# Designing a minibinder against sarcosine oxidase subunit gamma

The target is sarcosine oxidase subunit gamma from Alphaproteobacteria: MSDALFRNEPVSSTPYVADGVSISLAAPLKRYSLRARTAEALETVLNVKVPQKIGATEGGIACLGPDEWLLRTPAEAAMPTGAGLPVAITDISERSICLVLEGPRAAELLMTGCPLDLDNFAVGRATRTIYETVEIIIIREGADRFHVEVWRSFAAWLWTAFTAAASH

The starting minibinder is: DEEEYVEEVVERYGETFNKEDIKLLSQERLQDWIERVAKRYKLSKKAEIFLRKEFNKYINKLLN

The predicted pose of the binder on its target:
Amino acid sequence: MSDALFRNEPVSSTPYVADGVSISLAAPLKRYSLRARTAEALETVLNVKVPQKIGATEGGIACLGPDEWLLRTPAEAAMPTGAGLPVAITDISERSICLVLEGPRAAELLMTGCPLDLDNFAVGRATRTIYETVEIIIIREGADRFHVEVWRSFAAWLWTAFTAAASH
Amino acid sequence: DEEEYVEEVVERYGETFNKEDIKLLSQERLQDWIERVAKRYKLSKKAEIFLRKEFNKYINKLLN
Repeated sequence: MSDALFRNEPVSSTPYVADGVSISLAAPLKRYSLRARTAEALETVLNVKVPQKIGATEGGIACLGPDEWLLRTPAEAAMPTGAGLPVAITDISERSICLVLEGPRAAELLMTGCPLDLDNFAVGRATRTIYETVEIIIIREGADRFHVEVWRSFAAWLWTAFTAAASH
Repeated sequence: DEEEYVEEVVERYGETFNKEDIKLLSQERLQDWIERVAKRYKLSKKAEIFLRKEFNKYINKLLN
């Protein structure tokens, strides 16, 4: 896209590669916080299956709590609307970025600051948690691949922490 | 001061933690996390003990 969009990113567009793990900035995405009483209401609004169990993911949608989901879509996708249903949709695309951790040391890297036992964190699971003092959302996309959503204001700090941890 | 900082961190994590993740918290993982945080922020031994104590309070609260 344009150089202006690239210059607004808080971290490097060049991956950091260490032995056994790489850290990179994910391609731009639209992000929506979805609130609803039921997954069924969201299924109607979005016209796709919506995960019902906390921690489950399906088709770019993560269930983060009993009434909270995160939807991530390609940048060109149309904004979903509530269509008069009891659903709240908030565009949070510009609040966060996604860092991608990939390689056999990806879980180990996260565990340098996250107290969860990520060796037992299933592929396809998502949760809101913490890296040291920073709130993150982690999504395990594959055995050796995590997406880490972080607020833009903390992204440079988190990048530095990950690259420091990876170099050991 | 260090204790206020540690208390805020533990309270914030407790607020974001969900019940489905309880079994992903182990004493081994918690101890490892505490040691890494203490080293990175050069926490005093007293602050490190306080950090562990506050985390255990949150874990026990969620289990009971």

All structures and binding outcomes here are computed predictions, and none has been measured in the laboratory.

## Helix 3 and its neighbours

Does changing the binder's Arg29 to Glu, Trp33 to Lys and Arg36 to Tyr count as a gain, a loss or neutral for binding? A large predicted loss, so the starting design remains the incumbent, the best so far. In its helix 3, Arg29 rests on the target's Met111 and Asp117, Trp33 covers target Gly113 to Pro115 and Glu132, and Arg36 meets target Thr112. The mutant has no reliable bound position, and the blame cannot be divided among the substitutions.

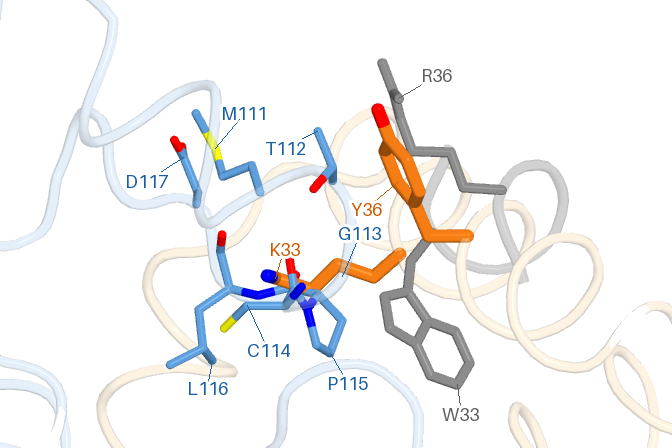
Trp33 to Lys and Arg36 to Tyr are overlaid on the earlier pose near target Met111 to Asp117, with old side chains gray, new ones orange and target residues blue. The close-ups each come from a single predicted structure, whose polar contacts are dashed; the text goes by what most predictions agree on, which may be fewer bonds.

Before you order Leu24 to His, would you expect it to hurt? Yes, predicted binding suffers. Leu24, in helix 2, nestles against the target's Leu116, Asn120 and Phe121 while its backbone hydrogen-bonds to that of target Asp117. The mutant cannot be placed with confidence, perhaps because a polar ring suits this largely greasy patch poorly.

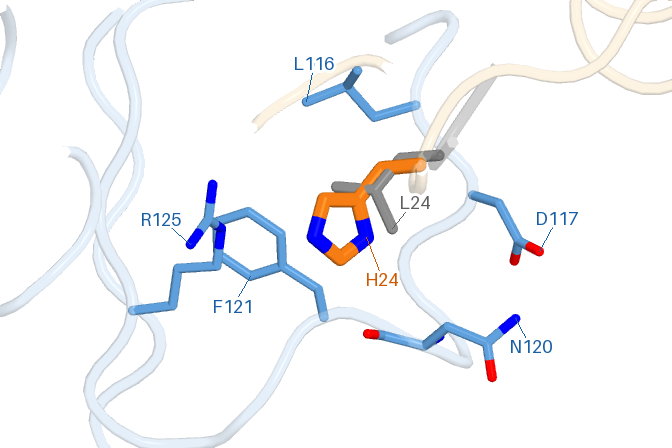
Leu24 to His is shown beside target Leu116, Asp117, Asn120 and Phe121.

If Leu24 to Ala were the only difference from the incumbent, would binding stay the same? No, it is predicted to fall sharply, with no dependable docking. Alanine is nonpolar but probably too short to fill the space against target Leu116 and Phe121. Together with histidine, it suggests that this site needs both bulk and hydrophobicity.

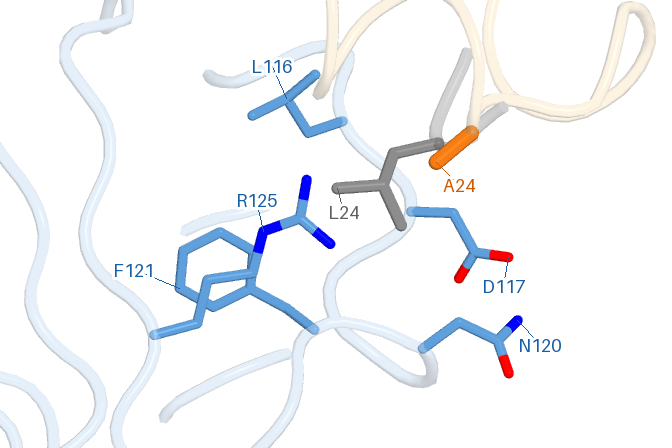
Leu24 to Ala is overlaid on the earlier pose near target Leu116, Asn120 and Phe121.

Does a mutant combining Tyr13 to Arg, Thr16 to Gly and Arg29 to Ile gain or lose affinity? It loses a great deal of predicted affinity. In the incumbent, Tyr13 of helix 1 lies on the target's Pro115, Thr129 and Ile130, and loop residue Thr16 touches target Arg128 and Glu135. Replacing both along with Arg29 leaves no convincing complex, though any of the three could be responsible.

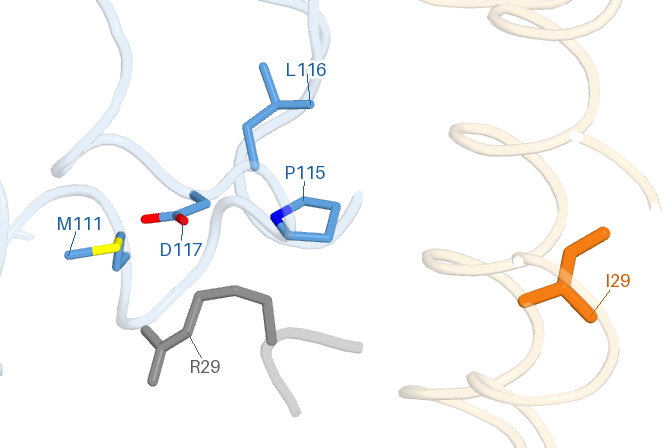
Arg29 to Ile is overlaid on the earlier pose near target Met111, Pro115, Leu116 and Asp117.

If you tried Arg29 to Leu alone, what would you anticipate? A steep decline in predicted binding, so the starting design still stands. Leucine might suit the target's Met111, but it offers neither charge nor hydrogen-bond donors near target Asp117. The mutant finds no settled position, which suggests that arginine's polar tip matters.

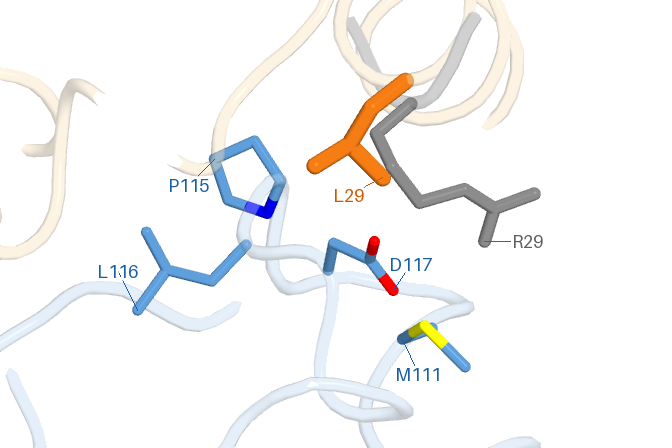
Arg29 to Leu is overlaid on the earlier pose near target Met111 and Asp117.

## The start of helix 1

Is Tyr5 to Arg a gain, a loss or neutral? A large predicted gain, and this mutant becomes the incumbent. Arginine leans on target Thr133 as tyrosine does, so the differences lie elsewhere. The binder's Val6 reaches target Thr133, its Val9 reaches target Ile130, and its Arg29 hydrogen-bonds to the backbone of target Leu116, while its Tyr13, Thr16 and Asn18 give up some contacts. A positive charge may suit the surroundings of the target's acidic Glu132 and Glu135, although Arg5 forms no salt bridge.

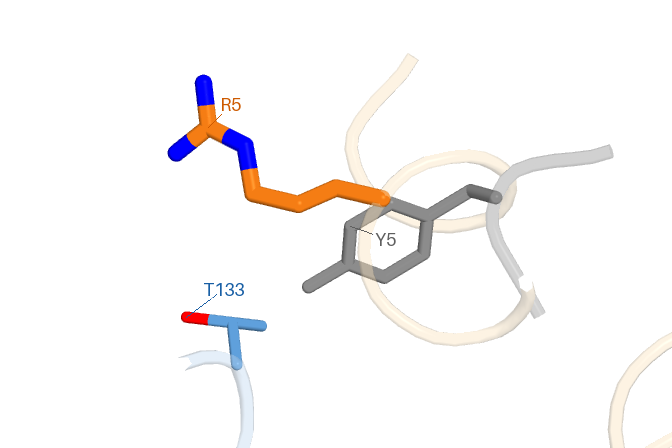
Tyr5 to Arg is shown by target Thr133, with the old binder overlaid on the new pose.

Would putting Val6 to Ile on the order sheet cost any binding? No, it is predicted to help, and Ile6 joins Arg5 in the incumbent. Both side chains touch target Thr133, and isoleucine's extra carbon may make a snugger fit. The gain comes even though binder Asp21 slips away from target Leu116.

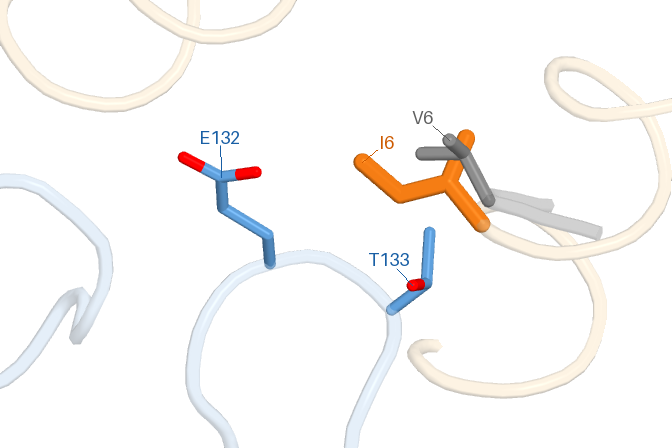
Val6 to Ile is shown beside target Glu132 and Thr133.

## The central loop and the helices around it

With Leu25 to Ile as the only difference, does binding hold steady? No, the prediction drops sharply. From the loop between helices 2 and 3, leucine touches the target's Pro115 and Leu116, whereas isoleucine, which branches nearer the backbone, reaches only Leu116. Binder Trp33 and Val37 gain contact with target Glu132, but binder Glu20 and Tyr41 lose hydrogen bonds, so this small change of shape seems to disturb the wider fit.

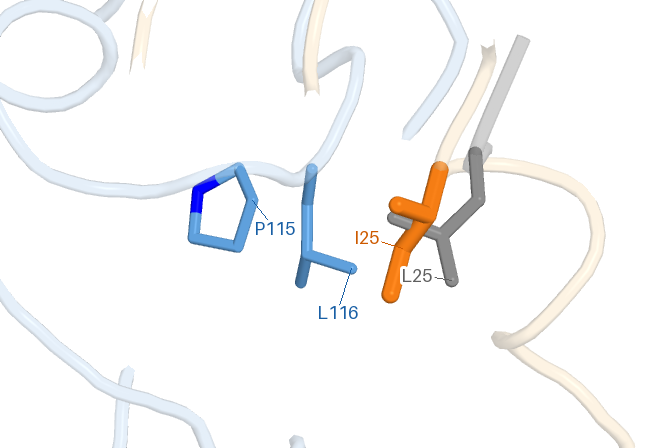
Leu25 to Ile is shown against target Pro115 and Leu116.

Does the Glu48 to Ile mutant gain or lose affinity relative to the incumbent? It loses predicted affinity. Neither side chain at this helix 4 position keeps in contact with the target. Binder Phe55 does come away from target Pro115, hinting at an indirect effect, but the contacts give no direct explanation.

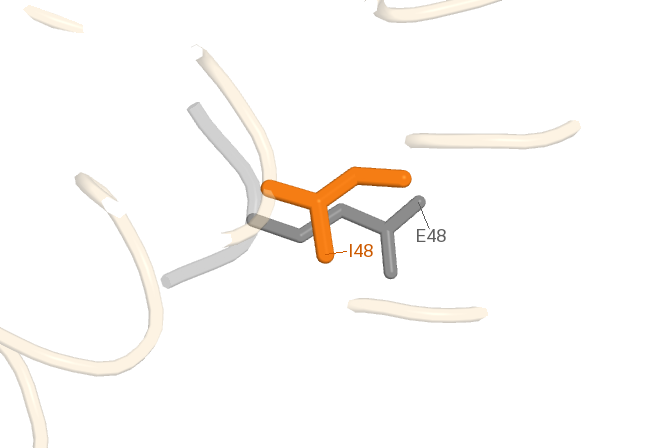
Glu48 to Ile is shown with no target residue near enough to draw.

What would you anticipate from Val9 to Tyr? A large decline in computed binding. Valine, in helix 1, fits against the target's Ile130 and Thr133, while tyrosine trades Ile130 for target Glu132 and hydrogen-bonds to its backbone. Meanwhile binder Ile6 leaves target Thr133 and binder Tyr13 leaves target Thr129. The larger ring probably makes its new bond at its neighbours' expense.

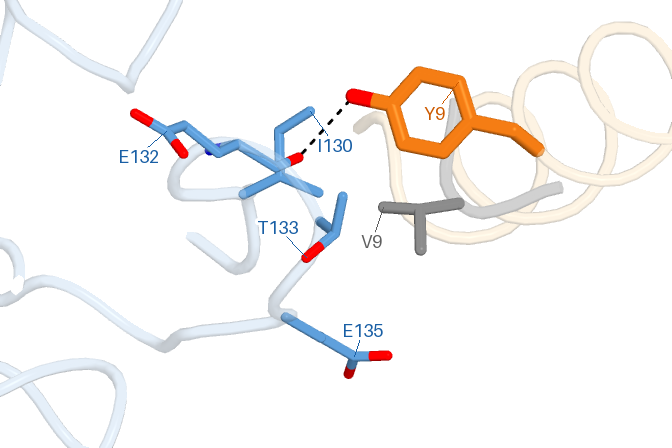
Val9 to Tyr is shown among target Ile130, Glu132, Thr133 and Glu135.

Would you call Leu25 to Lys a gain, a loss or neutral? A large predicted loss, with no trustworthy bound arrangement. Lysine brings a charge to where leucine meets the target's nonpolar Pro115 and Leu116, and burying that charge is likely to be costly.

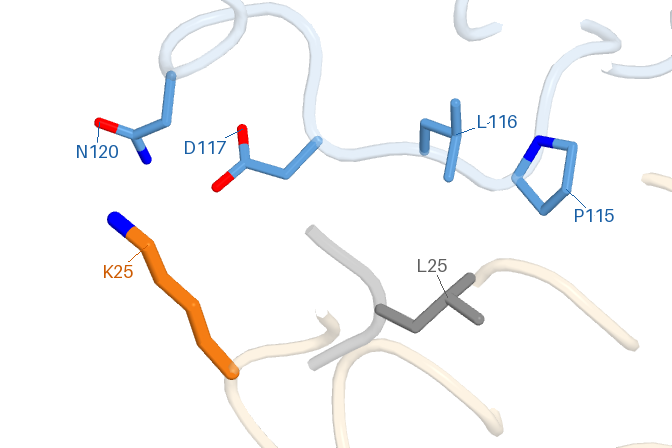
Leu25 to Lys is overlaid on the earlier pose near target Pro115, Leu116 and Asp117.

## Charged side chains along the interface

Before ordering Arg5 to Glu, Arg12 to Gly and Arg29 to Thr together, should you expect harm? Yes, predicted binding suffers badly. In the incumbent, Arg5 grazes target Thr133, Arg12 of helix 1 forms a salt bridge with target Glu135, and Arg29 hydrogen-bonds to the target backbone at Met111 and Cys114. The mutant does not dock reliably. Losing so much positive charge near acidic residues is a plausible cause, but no single substitution is isolated.

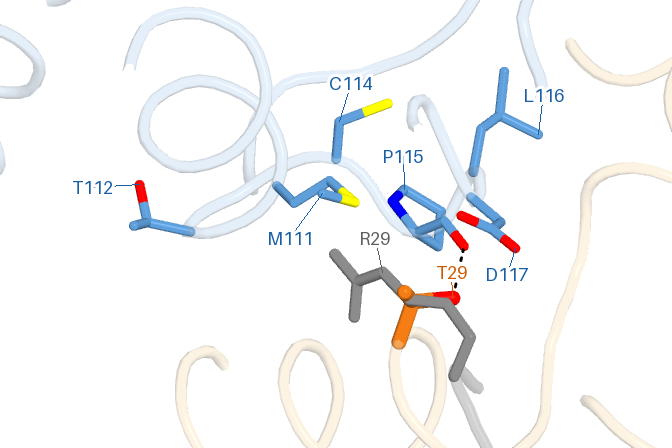
Arg29 to Thr is shown near target Met111, Cys114 and Asp117.

If Arg36 to Pro were the sole change, would binding remain the same? No, it is predicted to decrease greatly. Arg36 only brushes the target's Met111 and Thr112, so lost contact hardly explains why the mutant cannot be firmly placed. More likely proline, which lacks a backbone amide hydrogen, distorts helix 3, the support for binder Arg29 and Trp33.

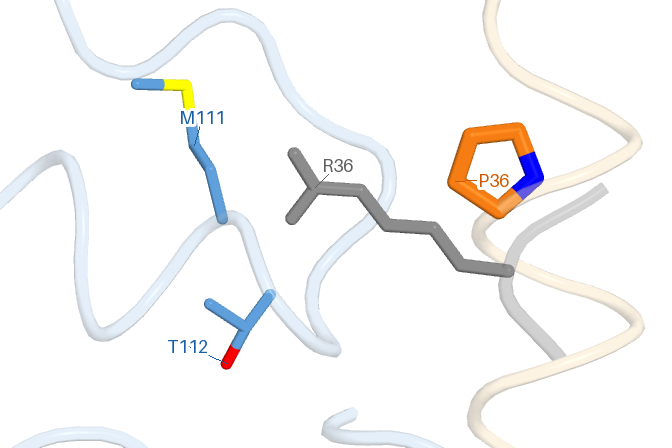
Arg36 to Pro is overlaid on the earlier pose near target Met111 and Thr112.

Does Asp21 to Glu gain or lose affinity? It loses modelled affinity. Both acids, in helix 2, form a salt bridge with target Arg125 and touch target Thr127, but only aspartate hydrogen-bonds to that threonine. The backbone hydrogen bond between binder Glu20 and target Arg125 also disappears, so glutamate appears too long for this network.

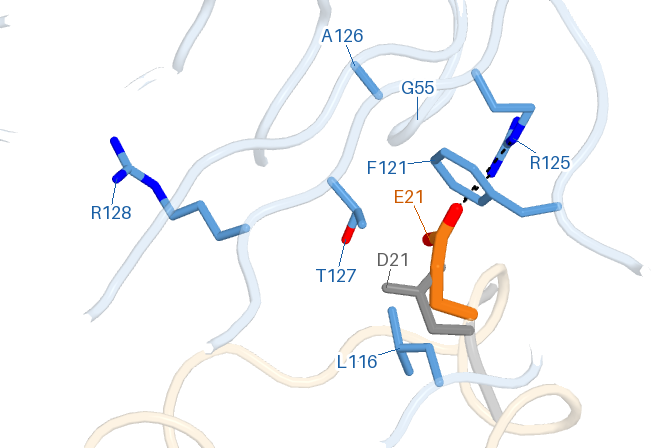
Asp21 to Glu is shown beside target Leu116, Arg125 and Thr127.

If you tried Arg5 to Glu by itself, what outcome would you expect? A large predicted decline, leaving the design with Arg5 and Ile6 as incumbent. Arginine's faint touch on target Thr133 is gone, binder Ile6 and Val9 lose packing, and binder Arg12 loses its salt bridge to target Glu135. New contacts from binder Thr16 and Arg36 do not compensate. Repulsion from the target's acidic residues would fit both this result and arginine's advantage over tyrosine.

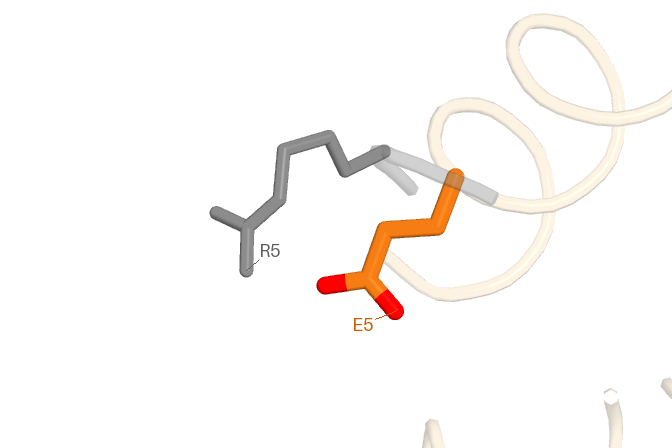
Arg5 to Glu is shown with the old binder overlaid on the new pose and no target residue near enough to draw.

## The central loop and helix 4

Are Leu25 to Ile, Glu48 to Ile and Ile59 to Phe together a gain, a loss or neutral? A predicted gain, and all three pass into the incumbent. The binder shifts, and Ile25 now touches both Pro115 and Leu116 of the target. Binder Tyr13 gains packing and a backbone hydrogen bond at target Thr133, binder Thr16 meets target Ile130, and binder Ile6 and Val9 let go. Positions 48 and 59 in helix 4 have no lasting target contact before or after. The first two substitutions each fare worse alone, so context evidently matters, but Phe59 is never tested separately and cannot take the credit.

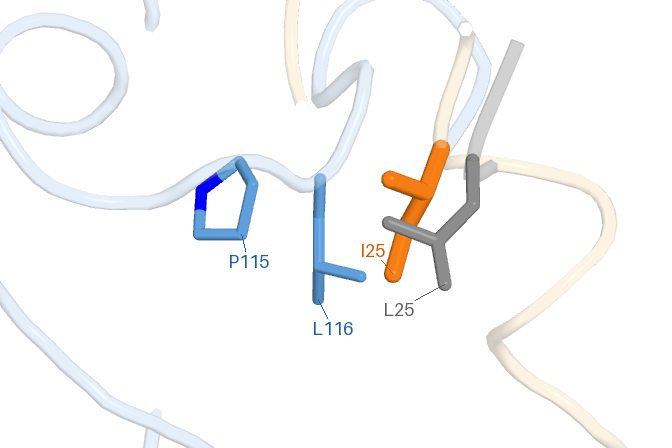
Leu25 to Ile is shown beside target Pro115 and Leu116.

## The whole interface

This last mutant, carrying Arg5, Ile6, Ile25, Ile48 and Phe59, is the best overall. Its interface is modelled with confidence, and its predicted binding is far better than the starting design's.

Its sequence is: DEEERIEEVVERYGETFNKEDIKLISQERLQDWIERVAKRYKLSKKAIIFLRKEFNKYFNKLLN

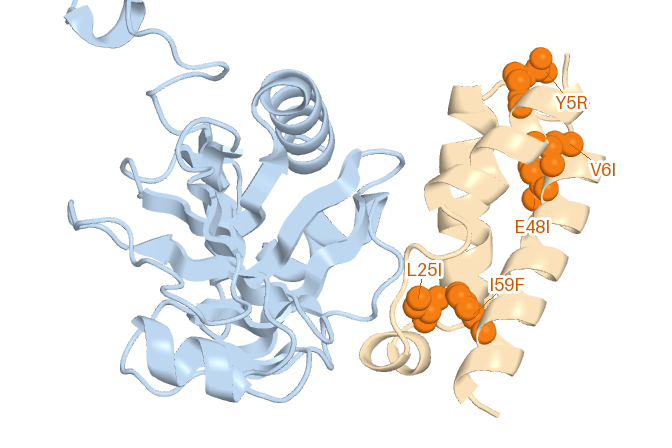
The whole final complex shows the target in pale blue and the binder in pale orange, with side chains that differ from the start as orange spheres.

The predictions favor a binder that covers the target's Pro115 and Leu116 with nonpolar side chains: leucine at position 24, and at 25 either leucine or, alongside the helix 4 substitutions, isoleucine. Beside these, they favor Arg29 donating hydrogen bonds to the target's backbone and a short acid, Asp21, linking target Arg125 and Thr127. The binder's aromatic Tyr13, Phe17 and Trp33 gather around target Ile130, though none is tested alone. Helix 1 does best with a positive charge at 5, isoleucine at 6 and a compact valine at 9, all compared before the shift that takes them out of the interface.

The predictions argue against small or polar residues at 24, lysine at 25, leucine at 29, a longer acid at 21, a negative charge at 5, a bulky ring at 9 and proline within helix 3.